User: The target is the DNA-binding transcriptional regulator YbjK from Actinomycetes.

Target sequence: MSRTANELPHREHSMLRAVADGRVEMSSGREPDLFVDGACCCDQVTAHHLAHEELLEPSGSAAGGARVQAVLTESGKHLLGL

Starting minibinder: MKKSTLKSLAKLAIDLRRKGKLEAYQTILDILASHLSPATVKAIETMIETGGDDDSPEHQVEQTRRNLEEIIDRDN

Computed backbone of the complex, before any changes:
């Protein structure tokens, strides 16, 4: 069941907004960590949950565990009303 | 305004956000916006909302404080 914007906790909304703004990077790997505005996200559990729900994804691939920009998926854009 | 004072204000904003004092929290953000770049204020806001709110355990709040100091130190 997909969520709507009205069901999105403020923390998750703020994370997804930062992704939409181009301010989020991801590490590579199975459970990538998120970096918001150059700092490691303080709640990686929530960050991994949003990635697992396919609301955000890496913009490409990077070698050696480098960070790449995160982007919203179509589901993530829809959830923010974009 | 000195960066040490700006850091103290940002940490106060965390406390206000956690207590649900949203109008006071926004007032502090407006004050910070008078002295820091828009990008820096946006970063502060996002960090508090994702790691410094009333649902945040203490270790997230402590990390948020450290991140805010770094963010403010990088302001130009």
């Amino acid at each position: 069941m997909s969520r709507t914007a009205n069901e999105l906790p403020h923390r998750e909304h703020s994370m997804l907004r930062a992704v939409a703004d181009g301010r989020v990077e991801m590490s590579s790997g199975r459970e990538p960590d998120l970096f918001v505005d150059g700092a490691c996200c303080c709640d990686q559990v929530t960050a991994h949950h949003l990635a697992h729900e396919e609301l955000l994804e890496p913009s490409g691939s990077a070698a050696g565990g480098a960070r790449v920009q995160a982007v919203l998926t179509e589901s993530g854009k829809h959830l923010l009303g974009l | 305004m000195k960066k040490s004072t700006l850091k103290s204000l940002a940490k106060l904003a965390i406390d206000l956000r956690r207590k649900g004092k949203l109008e006071a929290y926004q007032t502090i953000l407006d004050i910070l916006a008078s002295h820091l770049s828009p990008a820096t204020v946006k970063a502060i806001e996002t960090m508090i909302e994702t790691g410094g709110d009333d649902d945040s355990p203490e270790h997230q709040v402590e990390q948020t404080r450290r991140n805010l100091e770094e963010i403010i130190d990088r302001d130009n």

Advisor: All structures and binding outcomes here are computed, not measured.

User: What happens with binder swaps K to R at position 42, G to A at 51 and G to R at 52?

Advisor: K42 rests against target R23, G51 grazes target C42, and G52 has no steady partner. The variant scores far below the start, which remains the template. No reliable binding pose emerges, perhaps because replacing the glycines crowds the end of helix 3.

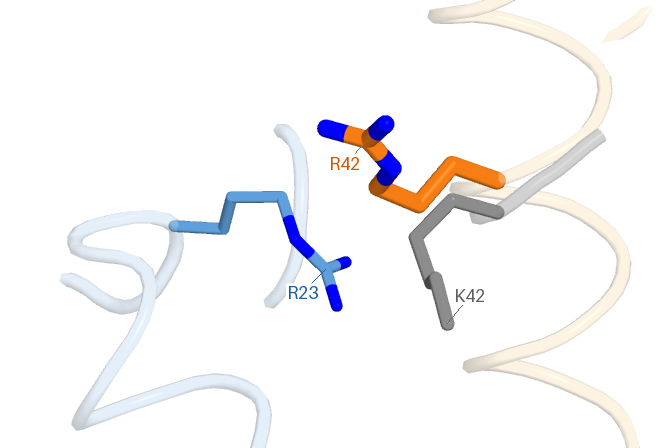
K to R at position 42 near target R23, with the old side chain gray, the new orange and target residues blue. The close-ups each come from a single predicted structure, whose polar contacts are dashed; the discussion ignores those that don't recur across predictions.

User: T to D at position 46, D to Y at 53 and D to E at 55?

Advisor: T46 hydrogen-bonds to target R23 and touches V36; D53 salt-bridges target R11, which D55 brushes. This scores far below the template. Its placement is uncertain, and losing the salt bridge may contribute.

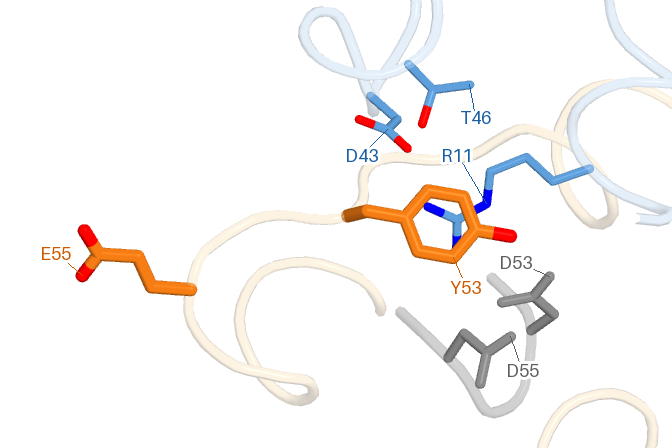
D to Y at position 53 and D to E at 55, overlaid on the template's pose near target R11 and D43.

User: A to H at position 43 and D to Q at 53?

Advisor: A43 sits against target D37, and D53 pairs with target R11. The pair scores far below the template, without a dependable pose. Histidine may be too bulky, and glutamine lacks the charge that complements arginine.

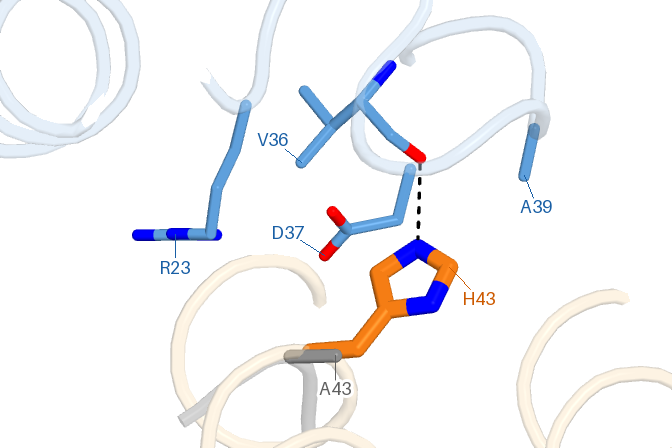
A to H at position 43, near target R23 and D37.

User: T to K at position 46, S to N at 56 and Q to L at 63?

Advisor: The original residues contact target R23, R11 and C42, respectively. Scoring far below the template, this variant has no convincing pose. Lysine might repel target R23.

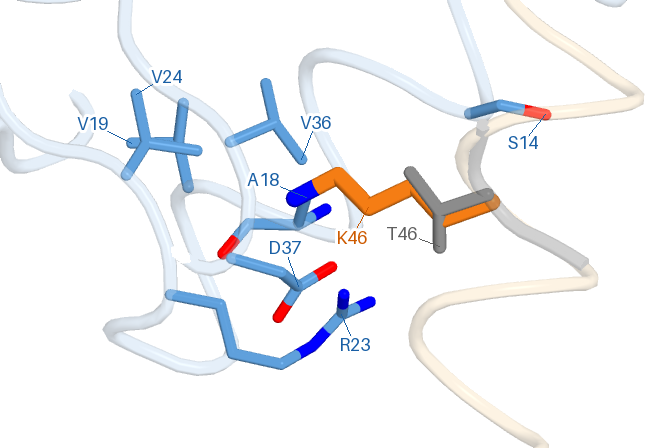
T to K at position 46, overlaid on the template's pose near target R23 and V36.

User: K to R at position 42 and E to D at 49?

Advisor: K42 touches target R23, and E49 hydrogen-bonds to target H10. This scores above the template and replaces it. R42 keeps its contact, while D49 bonds to both target H10 and S14, a possible source of the gain.

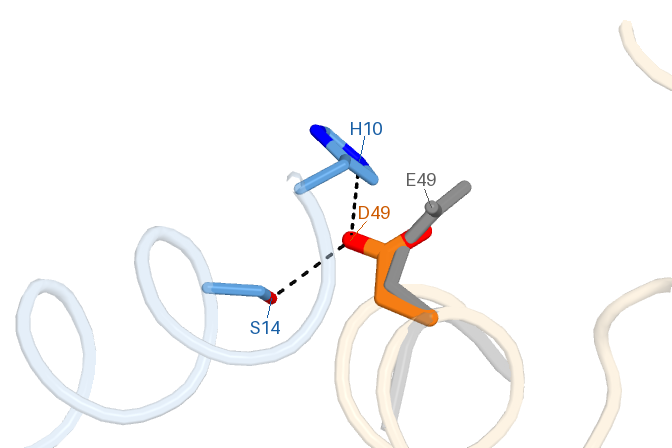
E to D at position 49, beside target H10 and S14.

User: D to E at position 49 and Q to H at 60?

Advisor: D49 holds those two bonds; Q60 hydrogen-bonds to target R11 and lies against C42 and D43. The result scores below the template. E49 makes only glancing contacts, and H60 bonds to the target's C42 backbone instead of R11. Either loss could matter.

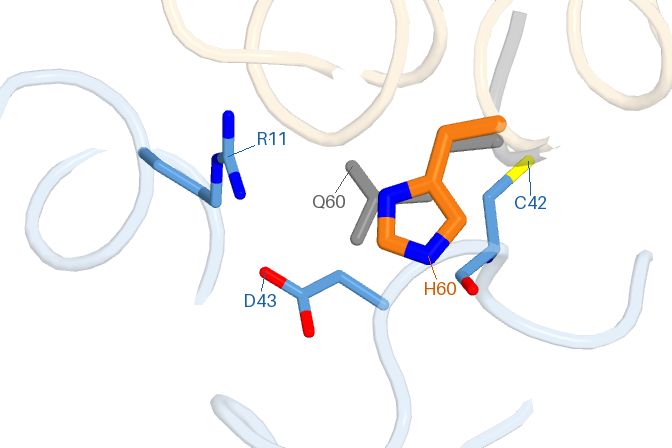
Q to H at position 60, near target R11, C42 and D43.

User: Q to E at position 60 and N to W at 67?

Advisor: Q60 bonds to target R11; N67 touches target A39 and bonds to the C40 backbone. This variant scores far below the template and cannot be placed reliably. Glutamate may repel target D43, and tryptophan may not fit.

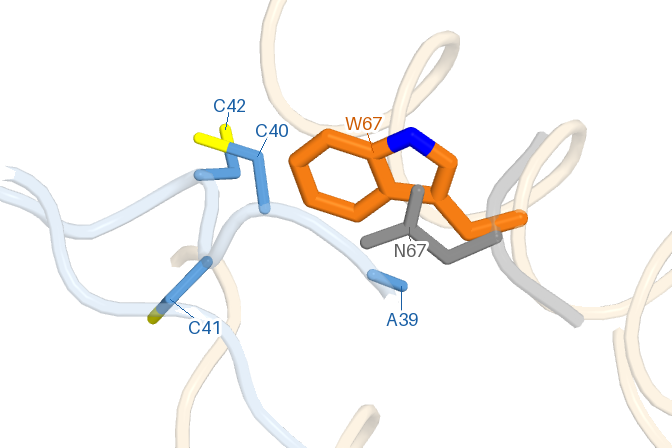
N to W at position 67, near target A39 and C40.

User: T to V at position 46 and D to Q at 49?

Advisor: T46 hydrogen-bonds to target R23, and D49 to target H10 and S14. Together the swaps score far below the template, leaving the pose unresolved. Valine resembles threonine in shape but lacks its hydroxyl, a plausible cost.

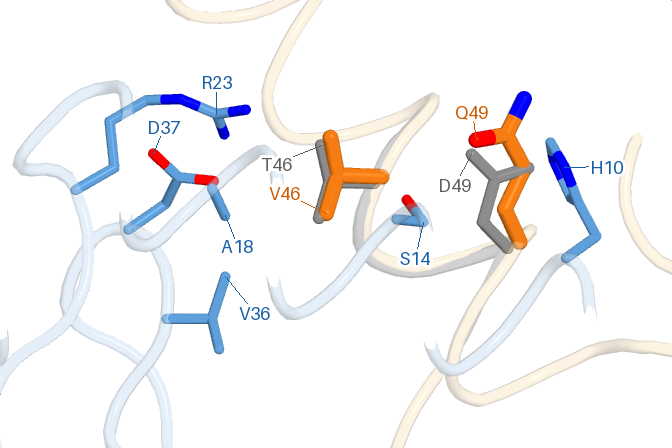
T to V at position 46 and D to Q at 49, overlaid on the template's pose near target H10, S14 and R23.

User: D to E at position 49 and T to I at 50?

Advisor: D49 engages target H10 and S14, while T50 contacts target R11 and M15. This scores far above the template, so both swaps carry forward. E49 bonds to target S14 and salt-bridges target R17. I50 keeps a backbone bond to target R11 and rests on M15, while binder M47 gains contact with target V36. Isoleucine probably suits the nonpolar methionine, though neither swap is tested alone.

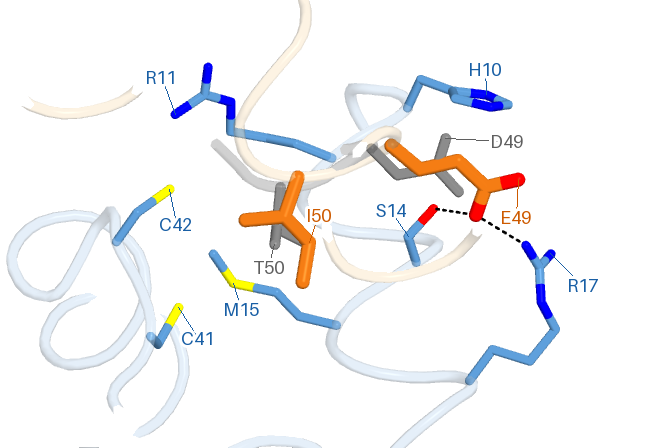
D to E at position 49 and T to I at 50, near target S14, M15 and R17.

User: R to L at position 17 and R to Y at 42?

Advisor: The binder's own R17 skims target H10, and R42 lies against the similarly charged target R23. The variant scores far below the template. L17 has no steady partner, while Y42 still touches target R23 and gains a hydrogen bond to target D21. These contacts don't explain the drop.

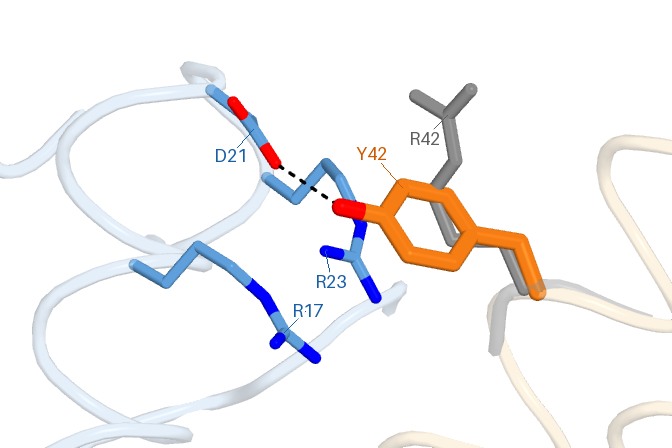
R to Y at position 42, near target D21 and R23.

User: M to Y at position 47, E to N at 49 and D to Q at 53?

Advisor: M47 touches target V36; E49 and D53 salt-bridge target R17 and R11. This combination scores below the template. Both bridges disappear, which may outweigh Y47's new bond to the target's V36 backbone and binder D55's new bridge to target R11.

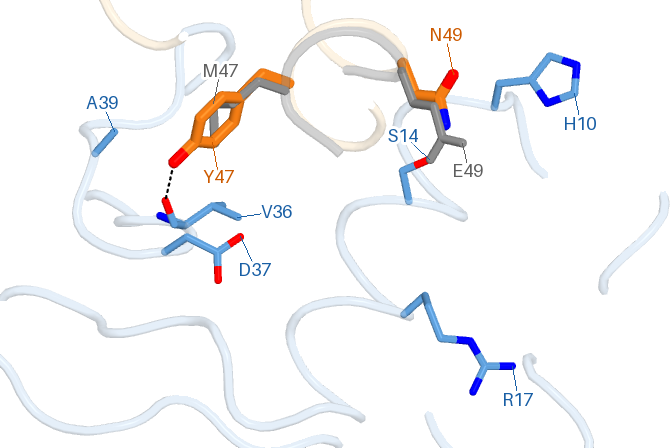
M to Y at position 47 and E to N at 49, near target S14, R17 and V36.

User: R to K at position 42, M to H at 47 and D to P at 54?

Advisor: R42 adjoins target R23, M47 meets target V36, and D54 has no regular contact. Scoring above the template, this variant takes its place. H47 adds a hydrogen bond to the target's V36 backbone. K42 only grazes target R23, perhaps easing repulsion, and P54 may stiffen the loop. Their contributions can't be separated.

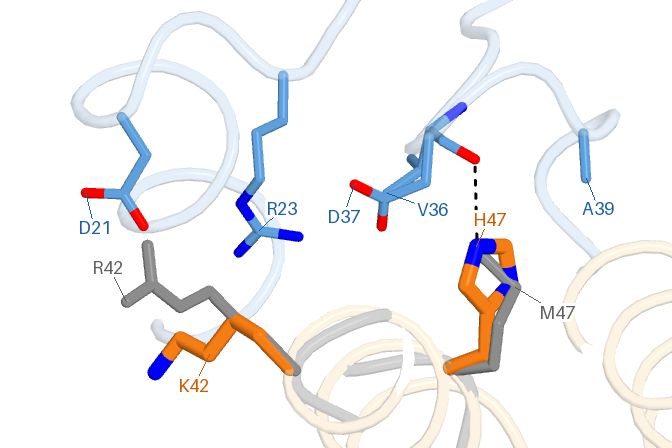
R to K at position 42 and M to H at 47, near target R23 and V36.

User: H to L at position 47 and Q to R at 60?

Advisor: H47 bonds to the target's V36 backbone, and Q60 to target R11. The pair scores far below the template. Leucine's side chain cannot hydrogen-bond, and R60, despite bridging to target D43, puts positive charge beside R11. Both effects probably hurt.

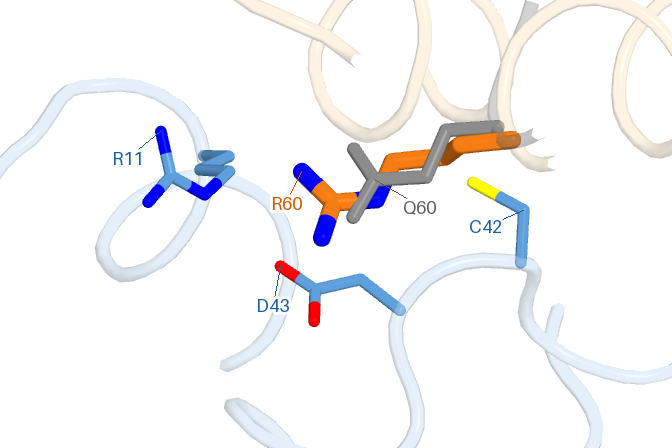
Q to R at position 60, near target R11 and D43.

User: E to T at position 49, I to Q at 50 and G to I at 51?

Advisor: E49 contacts target H10 and S14, I50 rests on target M15, and G51 brushes target R11 and C42. This scores far below the template. Q50 trades target M15 for C42, and binder Q60 loses its bond to target R11, suggesting a disturbed fit.

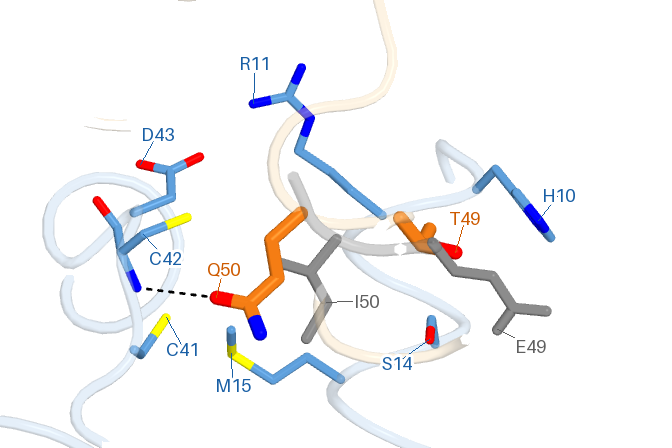
E to T at position 49 and I to Q at 50, near target S14, M15 and C42.

User: A to S at position 43, S to M at 56 and E to A at 62?

Advisor: A43 touches target D37, S56 hydrogen-bonds to target R11, and E62 lacks a steady partner. The variant scores below the template. S43 gains a bond to target D37, but M56 merely leans on target R11, and binder E49 and Q60 lose their hydrogen bonds, probably a net cost.

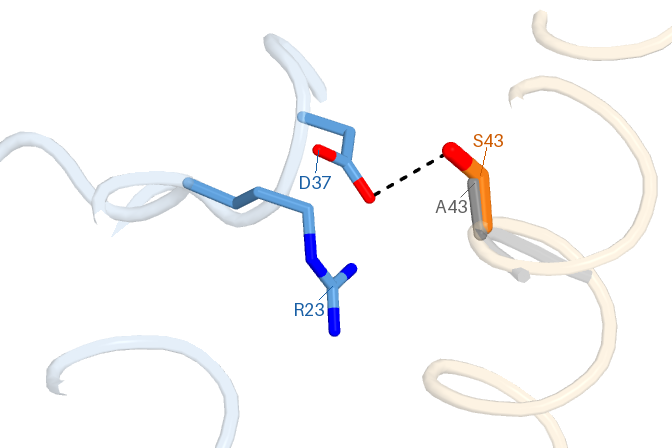
A to S at position 43, near target R23 and D37.

User: G to R at position 51 and R to M at 74?

Advisor: G51 lightly touches target R11 and C42, while R74 skims target D37 through A39. These swaps score far below the template, with no trustworthy pose. Arginine could crowd the site and repel target R11.

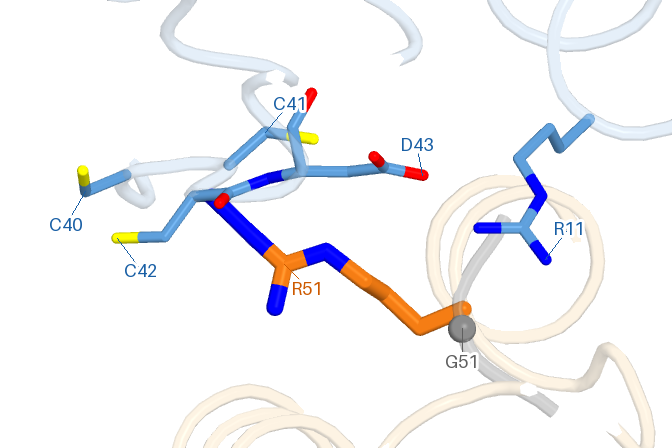
G to R at position 51, near target R11 and C42.

User: K to F at position 11, K to R at 42 and S to M at 56?

Advisor: K11 has no lasting contact, K42 grazes target D21 and R23, and S56 bonds to target R11. This scores below the template. F11 finds no partner, and R42 meets target R23. Binder positions 50, 56 and 60 all lose hydrogen bonds to target R11, which likely outweighs contacts gained elsewhere.

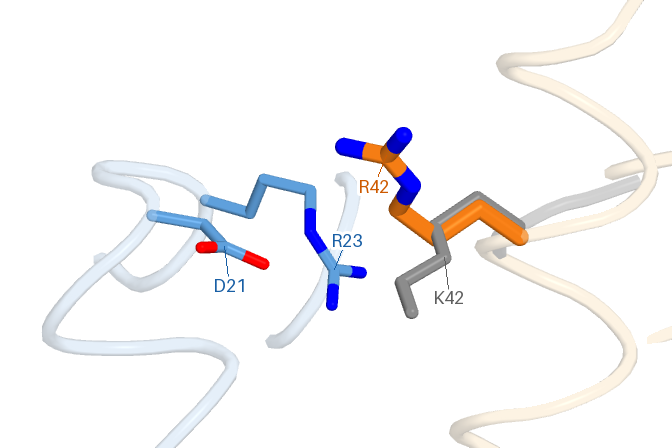
K to R at position 42, near target D21 and R23.

User: Which design ranks highest overall?

Advisor: The current template, which scores far above the start and has a confidently predicted interface. It carries M to H at position 47, T to I at 50 and D to P at 54.

Final sequence: MKKSTLKSLAKLAIDLRRKGKLEAYQTILDILASHLSPATVKAIETHIEIGGDPDSPEHQVEQTRRNLEEIIDRDN

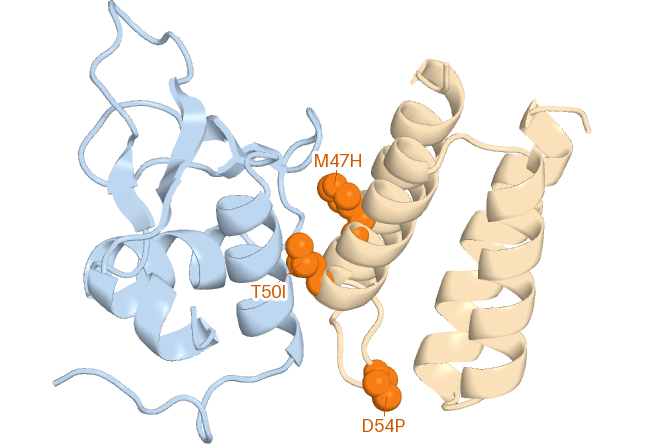
The final complex, with the target pale blue, the binder pale orange and side chains differing from the start as orange spheres.

User: What does this target want from a binder?

Advisor: The predictions favor surrounding target R11 with an acidic D53, hydrogen-bonding S56 and Q60, and the backbone of I50. On binder helix 3, they favor small A43 against target D37, T46's hydroxyl toward target R23, H47 bonding to the target's V36 backbone, acidic E49 near target H10 and S14, and nonpolar I50 on target M15. On helix 4, the amides Q63 and N67 meet the target loop spanning A39 to C42.

They disfavor replacing binder G51, putting charge at 46 or 60, and losing hydrogen bonds to target R11. Since every variant combines swaps, these single-position preferences remain inferences.